The target was NifW, a nitrogenase-stabilizing protein from Polaromonas naphthalenivorans. Its binding site was largely helical, with a short loop, and mixed hydrophobic side chains with basic ones.

Target sequence: MENFLQQLKTLSSAEDFMQYFGVPFDQKVMNISRLHILKRFFQYLRQETPLAQTDELQMFTAYRALLTKAYGDFVTSTPAQEKVFKVFQDTDGKQHVTLDSLRASMPQRAAAA

Starting antibody Fv: VH: QVQLVQSGAEVKKPGASVKVSCKAFGYTFTDYLIHWVRQAPGQGLEWVGWIDPSDGETNYAQKFQGRVTMTRDTSISTAYMELSRLRSDDTAVYYCARDRLAPQPLDIWGQGTMVTVSS VL: DIQMTQSPSSVSASVGDRVTIACRASESIIFFLNWYQQRPGKAPQLLIYAADRLQSGVPSRFSGSGSGTDFTLTINSLQPEDFATYYCQQGISFLATFGGGTKLEIK

Structure prediction before any mutation:
Amino acid sequence: MENFLQQLKTLSSAEDFMQYFGVPFDQKVMNISRLHILKRFFQYLRQETPLAQTDELQMFTAYRALLTKAYGDFVTSTPAQEKVFKVFQDTDGKQHVTLDSLRASMPQRAAAA
Amino acid sequence: QVQLVQSGAEVKKPGASVKVSCKAFGYTFTDYLIHWVRQAPGQGLEWVGWIDPSDGETNYAQKFQGRVTMTRDTSISTAYMELSRLRSDDTAVYYCARDRLAPQPLDIWGQGTMVTVSS
Amino acid sequence: DIQMTQSPSSVSASVGDRVTIACRASESIIFFLNWYQQRPGKAPQLLIYAADRLQSGVPSRFSGSGSGTDFTLTINSLQPEDFATYYCQQGISFLATFGGGTKLEIK
């Protein structure tokens, strides 16, 4: 299924990536660090050897984890920022989520634009 | 209109330096990397490096390490590339181009600046 | 460093022909492959990004395909204005590496 790849190709801003992958963010952090977050994300993405096109759901989950890590690298320590980041990590947990559950949570973008 | 406008043609002698400017219009200058790409007459495109205007971070192609300096002035939305110790094989058109996300395309290019290095 | 190899280095074709240009990366770049058209005396212009997405305003006779290491640009029904040099480029390593270019000449 190529729906994930087509959607991924439509993303341009750091906010687009955060919103698509459902990674919570503080706009103040984004205003300061958006290019740094993107650069770090794609550095991590390149370093991950198994980027092969096996299963789109596995790719979505892996990309979300790397984006979360990249964002966290640029968060200045505040109670609100740390709380939001930790809550996302808890919900995305180390639990095995079913493929059906992940597919249901994958956002879709409009085909136009 | 989103555009990049570069400074005019330069003629230099070997051993001199040249500084080319690239002024951004119609978008938030600090949201995009600025790449510099050159093209010698009859040759292909050669990447020189990029600058992140938000903090001034740079990354240069190994060939140009030690001879190129990229800077910016965010108050006038302008990027600069300075190449020192010029040689005749530095004769080229120098382009600036913007990039939102490093693997994404160079979607807007400047018109190019011809730099001629001759005795 | 990621190396980009384009082939052929030049091609001659007639108006109406179908032309295919190849680009190979030395390691996987996923789909982060862009194509540029450069007409004589002009700056390069973005043609295709993300391997297969047409930039706004690009005629539908242009198409791209591929993923991983092997990519192609196809021009269907070649027009006189398509006489140009075409470059592939990757940016996943943040080094904006270009292929050597393919000069398209109209017979």
């Amino acid at each position: 299924m190529e729906n994930f790849l087509q959607q991924l190709k439509t993303l341009s801003s750091a906010e687009d990536f955060m919103q698509y992958f459902g990674v919570p963010f503080d706009q103040k952090v984004m205003n300061i660090s958006r290019l740094h977050i993107l650069k770090r994300f794609f550095q991590y993405l390149r370093q991950e050897t198994p980027l092969a096109q096996t299963d789109e759901l596995q790719m979505f989950t892996a990309y979300r984890a790397l984006l979360t890590k990249a964002y966290g690298d640029f968060v200045t320590s505040t109670p609100a920022q740390e709380k939001v980041f930790k809550v996302f990590q808890d919900t995305d947990g180390k639990q095995h989520v079913t493929l059906d559950s992940l597919r249901a949570s994958m956002p879709q973008r409009a085909a136009a634009a | 209109q989103v555009q990049l406008v570069q400074s005019g043609a330069e003629v230099k002698k070997p051993g001199a330096s040249v500084k080319v400017s690239c002024k951004a219009f119609g978008y938030t200058f600090t949201d995009y990397l600025i790449h510099w790409v050159r093209q010698a007459p009859g040759q292909g495109l050669e990447w020189v490096g990029w600058i992140d205007p938000s903090d001034g971070e740079t990354n240069y192609a190994q060939k140009f390490q030690g001879r190129v300096t990229m800077t910016r002035d965010t108050s006038i939305s302008t990027a600069y590339m300075e190449l020192s110790r010029l040689r005749s094989d530095d004769t080229a058109v120098y382009y600036c181009a913007r990039d939102r996300l490093a693997p994404q395309p160079l979607d807007i290019w400047g018109q190019g600046t011809m730099v001629t290095v001759s005795s | 460093d990621i190396q980009m190899t384009q082939s052929p280095s030049s091609v001659s074709a007639s108006v109406g022909d179908r032309v295919t240009i190849a680009c190979r990366a030395s390691e996987s770049i996923i789909f982060f492959l862009n194509w540029y058209q450069q007409r004589p005396g002009k700056a390069p212009q973005l043609l295709i990004y993300a391997a297969d997405r047409l930039q706004s305003g690009v005629p539908s006779r242009f198409s791209g395909s591929g993923s991983g290491t092997d990519f192609t640009l196809t021009i269907n029904s070649l027009q006189p204005e398509d006489f140009a040099t075409y470059y592939c480029q990757q940016g996943i390593s943040f080094l904006a590496t270009f292929g050597g270019g393919t000069k398209l000449e109209i017979k």

Every structure and binding effect described here was computed, and none of the antibodies was made or assayed. Residues were numbered sequentially along each chain, not by an antibody scheme.

In the starting model, heavy-chain Asp52 and Glu57 formed salt bridges with target Lys39, while light-chain Glu27 and Asp52 paired with target Arg46 and Lys9, respectively. CDR-H3 and light-chain phenylalanines supplied hydrophobic packing. Each variant was compared with its parent, the best design up to that point, and only improvements were carried forward.

As a result of heavy-chain Glu57Trp + light-chain Phe31Glu + light-chain Phe94Gln, predicted affinity fell sharply. In the parent, these residues had respectively paired with target Lys39, covered target Leu5, Leu8 and Lys9, and rested against target Lys39 and Phe42. The variant could not be placed reliably on the target, and no single substitution could be blamed.

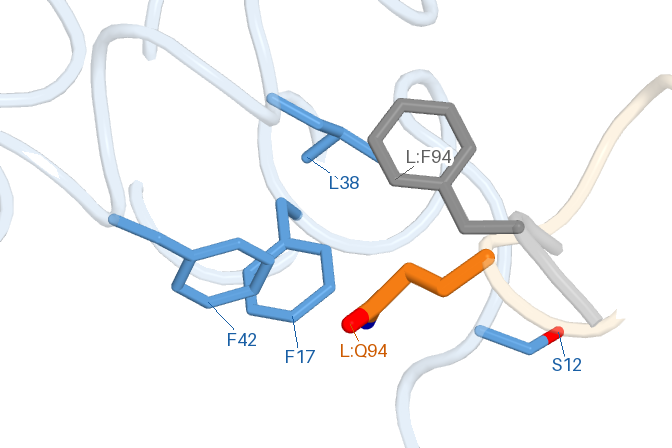
Light-chain Phe94Gln, with the parent overlaid on the new pose, showing the old side chain in gray, the new one in orange and target Ser12, Phe17, Leu38 and Phe42 in blue. Only one of the repeated predictions is pictured each time, with dashes for its possible hydrogen bonds; the text follows the consensus of the predictions, so the two can differ.

Heavy-chain Tyr32Val amounted to a neutral change in predicted binding. The CDR-H1 tyrosine had only grazed target Leu35, and valine made no persistent contact. Some CDR-H3 contacts rearranged, but the ring itself appeared to contribute little.

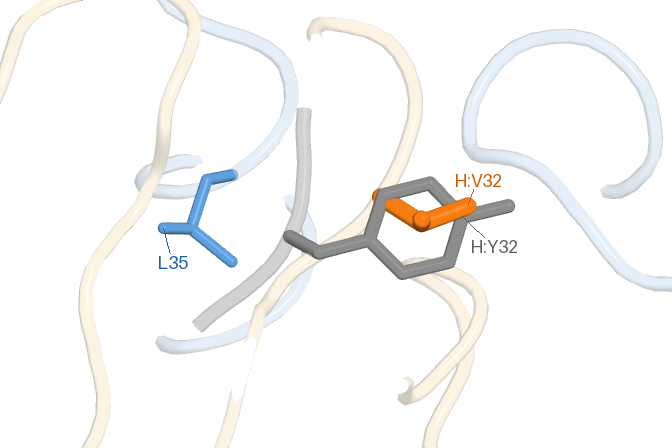
Heavy-chain Tyr32Val, shown with target Leu35.

Heavy-chain Arg100Asp was expected to leave affinity about intact. This CDR-H3 arginine had lain against target Ser12 and Ser13, close to the like charge of target Arg34, whereas aspartate only brushed Ser12. Relief of repulsion may have offset the lost packing, although light-chain contacts also changed, including loss of the Glu27 salt bridge to target Arg46.

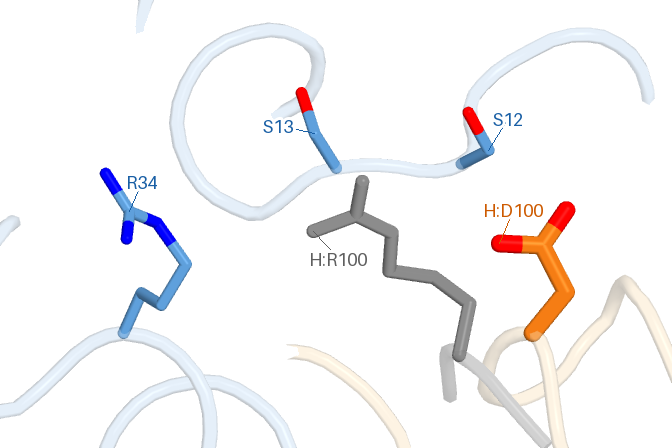
Heavy-chain Arg100Asp, shown with target Ser12, Ser13 and Arg34.

With light-chain Glu27Trp, predicted affinity dropped steeply. The CDR-L1 glutamate had paired with target Arg46, an ionic interaction that a bulky, neutral indole cannot reproduce. No dependable binding orientation emerged, so the new contacts remained unknown.

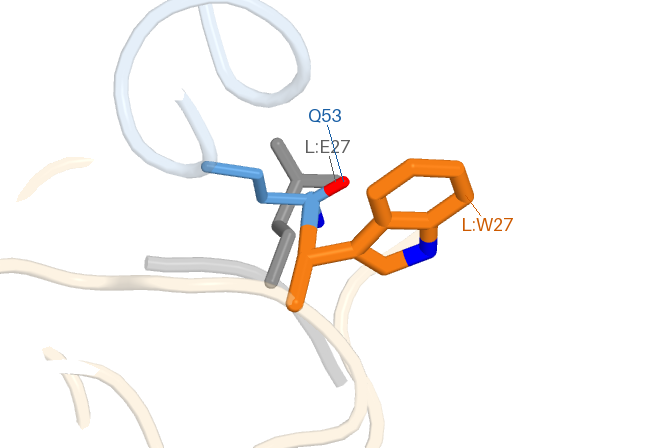
Light-chain Glu27Trp and target Gln53, with the parent overlaid on the new pose.

Heavy-chain Gln104Arg was a slight improvement in predicted binding. The CDR-H3 glutamine had hydrogen-bonded to the backbone of target Leu11 and packed against target Ser12, while arginine found no stable partner. The contacts therefore did not explain the gain. This variant became the parent.

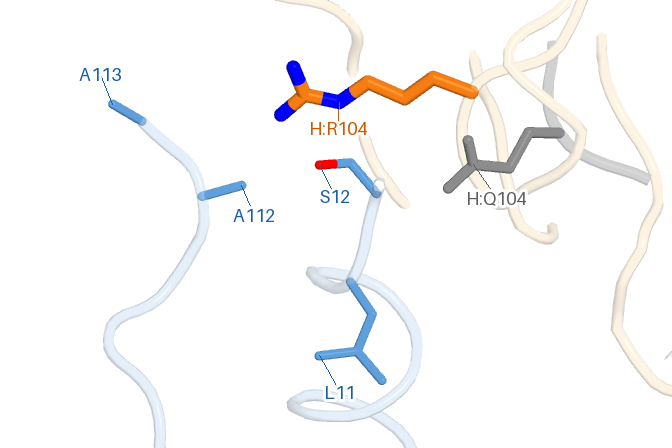
Heavy-chain Gln104Arg, shown with target Leu11, Ser12, Ala112 and Ala113.

Heavy-chain Pro103Gln + heavy-chain Pro105Ser + light-chain Arg53Ile was expected to raise affinity. Heavy-chain position 103 exchanged packing against target Lys9 and Leu11 for glancing contacts, and position 105 engaged the target in neither form. The CDR-L2 isoleucine, like the arginine before it, lay against target Lys9. Heavy-chain Ala102 and Arg104 newly reached target Ser12 and Phe42, respectively, so removing the prolines may have let CDR-H3 settle differently. The substitutions were not separated, and all three were carried forward.

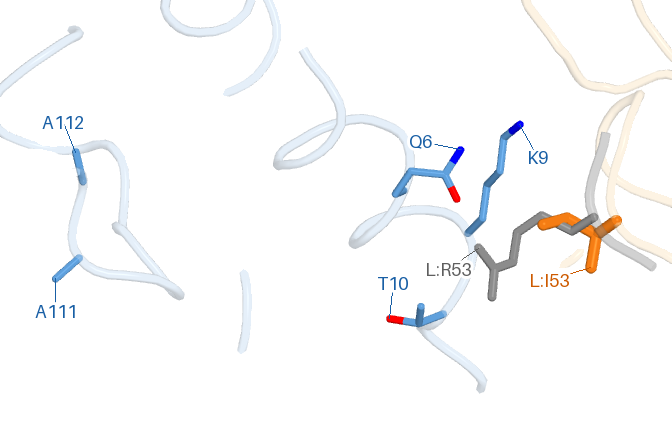
Light-chain Arg53Ile, shown with target Gln6, Lys9, Thr10, Ala111 and Ala112.

As a result of heavy-chain Gln103Lys + light-chain Ile53Lys, predicted affinity increased. Where glutamine had skimmed the surface, heavy-chain Lys103 hydrogen-bonded to the backbone of target Lys9, Thr10 and Leu11 and packed against Ser12. Carbonyls exposed at the end of a helix are natural partners for an ammonium group. Light-chain Lys53 kept the contact with target Lys9 and added a hydrogen bond to target Gln6. Either lysine could have produced the gain, and both entered the parent.

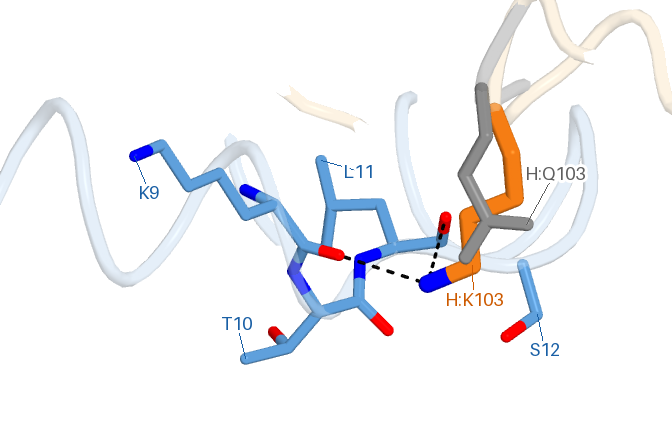
Heavy-chain Gln103Lys, shown with target Lys9, Thr10, Leu11 and Ser12.

Heavy-chain Ala102Pro was a setback for predicted binding. Alanine had contacted target Ser12, and proline additionally reached target Ser13, Phe17, Leu38 and Phe42. However, neighboring heavy-chain Lys103 lost its hydrogen bonds to the backbone of target Lys9 and Leu11. The broader packing probably came at the expense of a favorable CDR-H3 arrangement.

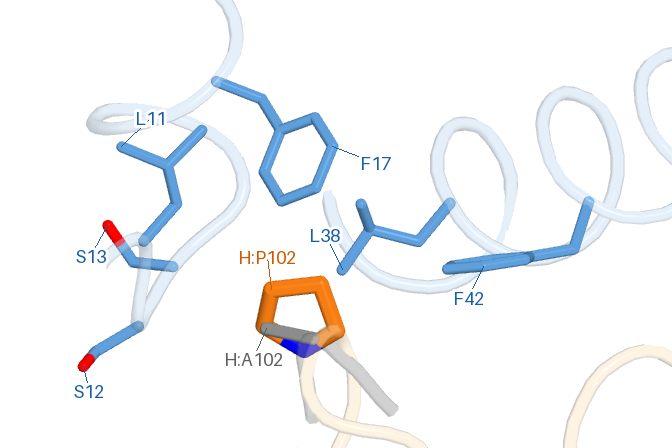
Heavy-chain Ala102Pro, shown with target Leu11, Ser12, Ser13, Phe17, Leu38 and Phe42.

Light-chain Glu27Tyr was expected to lower affinity. The salt bridge to target Arg46 disappeared, tyrosine made no lasting contact, and light-chain Ile2 also parted from that arginine. New heavy-chain salt bridges to target Lys83 and Lys86 apparently did not compensate. Like tryptophan, tyrosine seemed a poor replacement for the carboxylate.

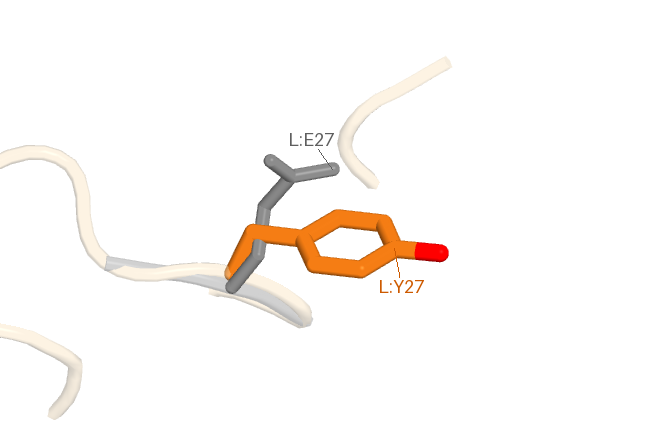
Light-chain Glu27Tyr, with the parent overlaid on the new pose and no target residue near enough to draw.

With heavy-chain Arg104Phe + light-chain Phe31Tyr, predicted affinity decreased greatly. Heavy-chain Phe104 still met target Phe42, and light-chain Tyr31 retained the packing against target Leu5, Leu8 and Lys9 while adding a hydrogen bond to the Leu8 backbone. The antibody nevertheless shifted, and light-chain Glu27 lost its salt bridge to target Arg46. The cost may have come from this movement, which could not be traced to either substitution.

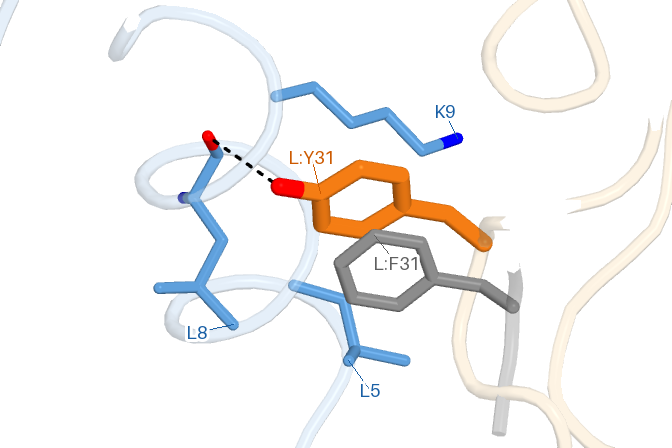
Light-chain Phe31Tyr, shown with target Leu5, Leu8 and Lys9.

Heavy-chain Asp52Asn + heavy-chain Arg104Phe represented a step back in computed binding. The CDR-H2 aspartate had paired with target Lys39, whereas asparagine only grazed target Leu35, and heavy-chain Glu57 lost its own bridge to that lysine. Heavy-chain Phe104 again preserved contact with target Phe42. Lost charge pairing was a plausible cause, although a cost from the phenylalanine could not be excluded.

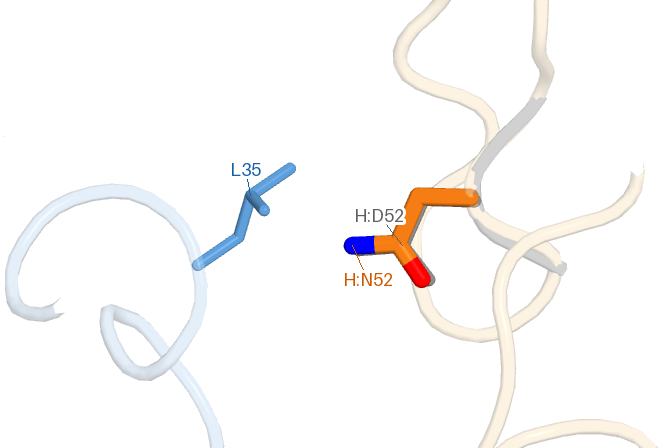
Heavy-chain Asp52Asn and target Leu35, with the parent overlaid on the new pose.

Heavy-chain Ala102Met was expected to lower affinity substantially. Methionine extended beyond target Ser12 to Ser13, Ala14, Phe17 and Leu38. As with proline, heavy-chain Lys103 lost its bonds to the backbone of target Lys9 and Leu11, and heavy-chain Leu101 left target Lys39. Both variants suggested that bulk here displaced more valuable neighboring interactions.

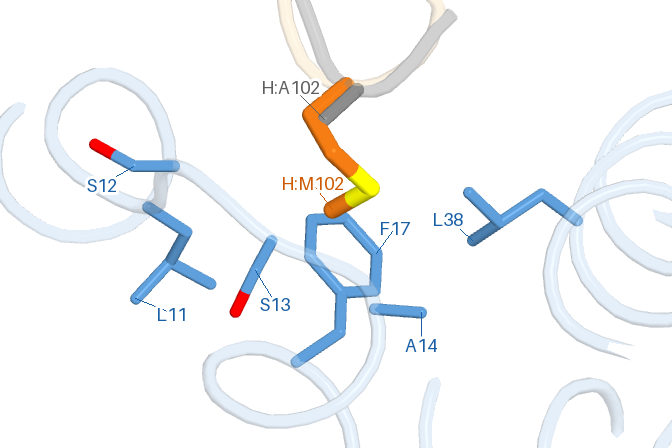
Heavy-chain Ala102Met, shown with target Leu11, Ser12, Ser13, Ala14, Phe17 and Leu38.

As a result of light-chain Phe31Leu, modelled affinity decreased. Leucine kept the CDR-L1 contacts with target Leu5 and Lys9 but no longer reached Leu8, and the backbone hydrogen bond from light-chain Ala50 to target Lys9 was lost. The smaller side chain apparently covered this patch less well than the ring.

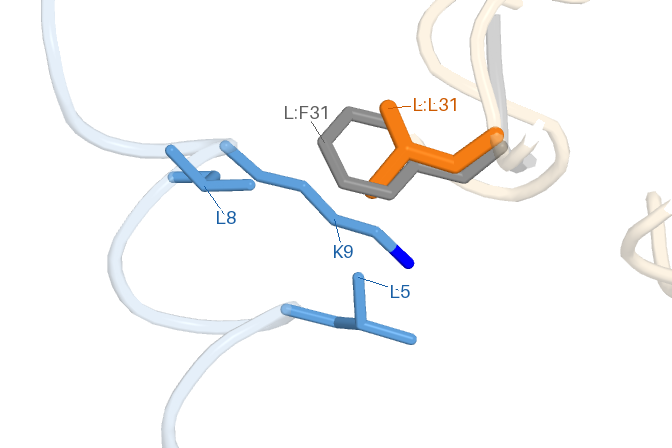
Light-chain Phe31Leu, shown with target Leu5, Leu8 and Lys9.

Heavy-chain Lys103Pro + heavy-chain Arg104Ile + light-chain Lys53Ser was a major setback for predicted binding. Proline, which cannot donate hydrogen bonds, replaced the lysine's bonds to the target backbone with a marginal contact at target Leu11. Serine gave up target Gln6 and Lys9, while isoleucine still packed against target Phe42. The result was consistent with the earlier gain from the lysines but isolated neither.

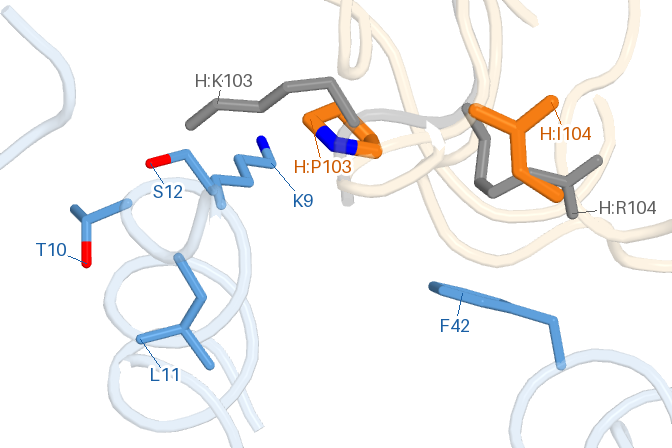
Heavy-chain Lys103Pro + Arg104Ile, shown with target Lys9, Thr10, Leu11, Ser12 and Phe42.

Heavy-chain Asp52Ile + heavy-chain Ser54Gln + light-chain Ala50Asp was expected to reduce affinity severely. Isoleucine traded the salt bridge to target Lys39 for packing against target Leu35 and His36. Glutamine, replacing a loosely engaged serine, hydrogen-bonded to the backbone of target Asn31 and Ile32, and light-chain Asp50 retained the alanine's contacts with target Lys9. The additions may not have repaid the lost ion pair and the separation of light-chain Phe94 from target Phe42, though individual effects were unresolved.

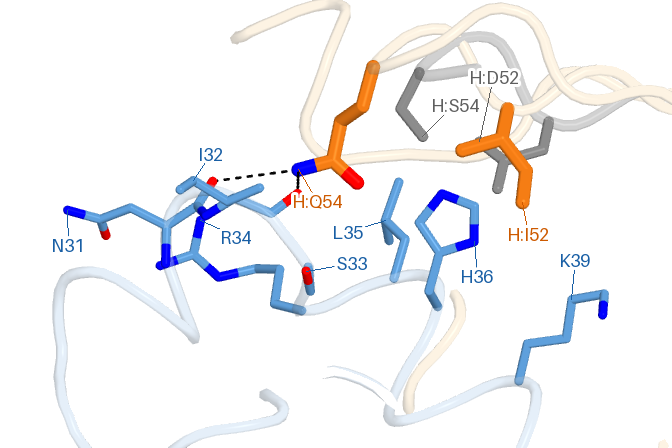
Heavy-chain Asp52Ile + Ser54Gln, shown with target Asn31 through His36 and Lys39.

With light-chain Phe32Asp, predicted affinity declined. The CDR-L1 ring had rested on target Phe42 and Leu45, a nonpolar surface ill suited to a carboxylate, and aspartate made no sustained contact. Light-chain Phe94 also left target Phe42, and heavy-chain Lys103 lost hydrogen bonds to the target backbone.

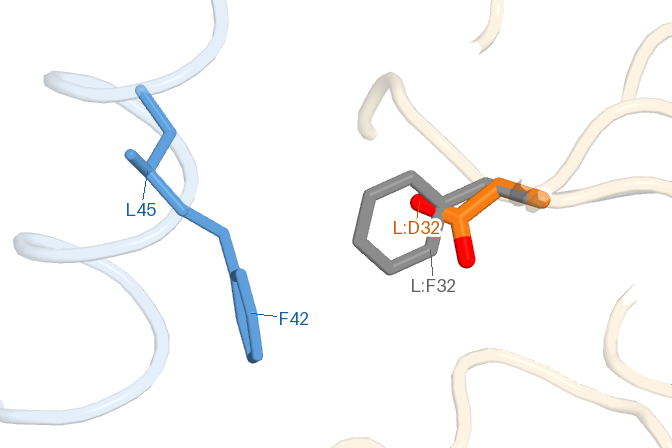
Light-chain Phe32Asp, shown with target Phe42 and Leu45.

Light-chain Ile92Leu brought a small improvement in predicted binding. The CDR-L3 isoleucine had only brushed target Phe42 and Arg46, whereas leucine packed against Arg46. Moving the branch point outward probably improved the fit without adding volume. The substitution was carried forward.

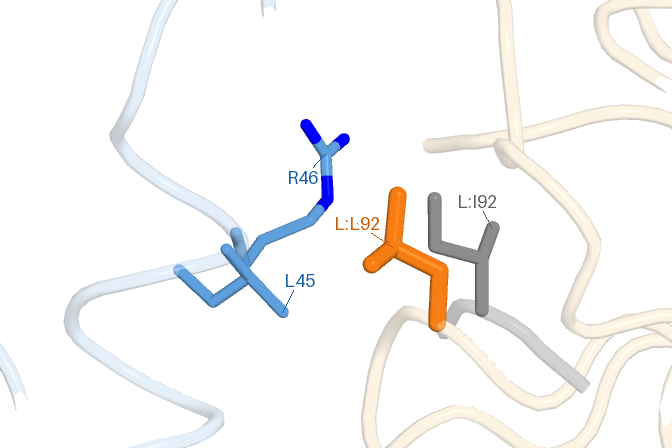
Light-chain Ile92Leu, shown with target Leu45 and Arg46.

Light-chain Phe32Thr was expected to lower affinity sharply. Threonine did not maintain the packing against target Phe42 and Leu45. Heavy-chain Lys103 again lost bonds to the target backbone, and light-chain Lys53 lost its bond to target Gln6. Because a neutral replacement also fared poorly, loss of the ring explained the results at this position better than charge alone.

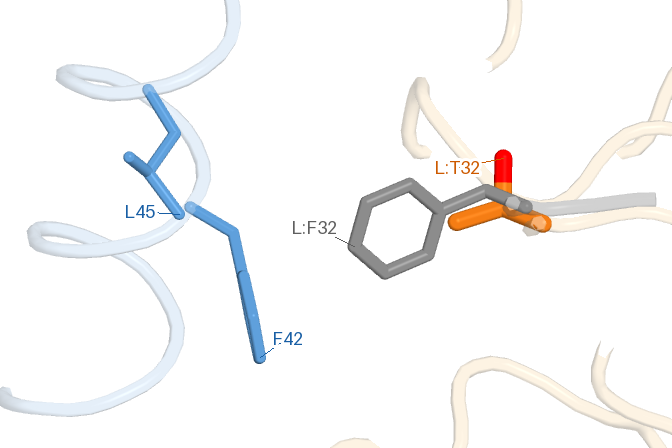
Light-chain Phe32Thr, shown with target Phe42 and Leu45.

The best design overall was the variant that introduced light-chain Ile92Leu: VH: QVQLVQSGAEVKKPGASVKVSCKAFGYTFTDYLIHWVRQAPGQGLEWVGWIDPSDGETNYAQKFQGRVTMTRDTSISTAYMELSRLRSDDTAVYYCARDRLAKRSLDIWGQGTMVTVSS VL: DIQMTQSPSSVSASVGDRVTIACRASESIIFFLNWYQQRPGKAPQLLIYAADKLQSGVPSRFSGSGSGTDFTLTINSLQPEDFATYYCQQGLSFLATFGGGTKLEIK

Relative to the start, it carried heavy-chain Pro103Lys + Gln104Arg + Pro105Ser and light-chain Arg53Lys + Ile92Leu. Its predicted binding was far better than that of the starting antibody, although confidence in the modelled interface was moderate.

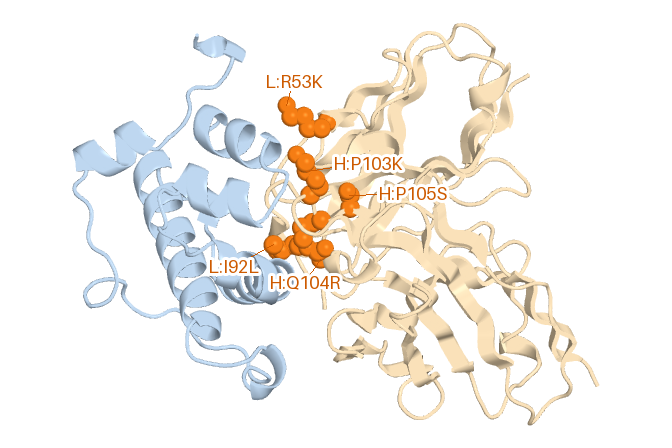
The final complex, with the target in pale blue, the antibody in pale orange and the side chains that differ from the start as orange spheres.

Overall, the predictions favored aromatic cover for the target's hydrophobic patches: light-chain Phe31 on target Leu5 and Leu8, and light-chain Phe32 and Phe94 around target Phe42. They also favored acidic partners for its basic residues, with heavy-chain Asp52 and Glu57 at target Lys39 and light-chain Glu27 at target Arg46. The evidence for light-chain Phe94 and the heavy-chain acids came only from combined substitutions, and light-chain Asp52, which paired with target Lys9, was never varied.

Around the helix ending near target Leu11, the predictions favored long hydrogen-bond donors, supplied jointly by lysines at heavy-chain 103 and light-chain 53, together with a small alanine at heavy-chain 102. Arginine at heavy-chain 104 and leucine at light-chain 92 were milder preferences. The changes to avoid, by these predictions, were aromatics at light-chain 27, removal of the rings at light-chain 31 and 32, probably neutral residues at heavy-chain 52, and larger residues at heavy-chain 102, which touched more of the target while disrupting the hydrogen bonds beside them.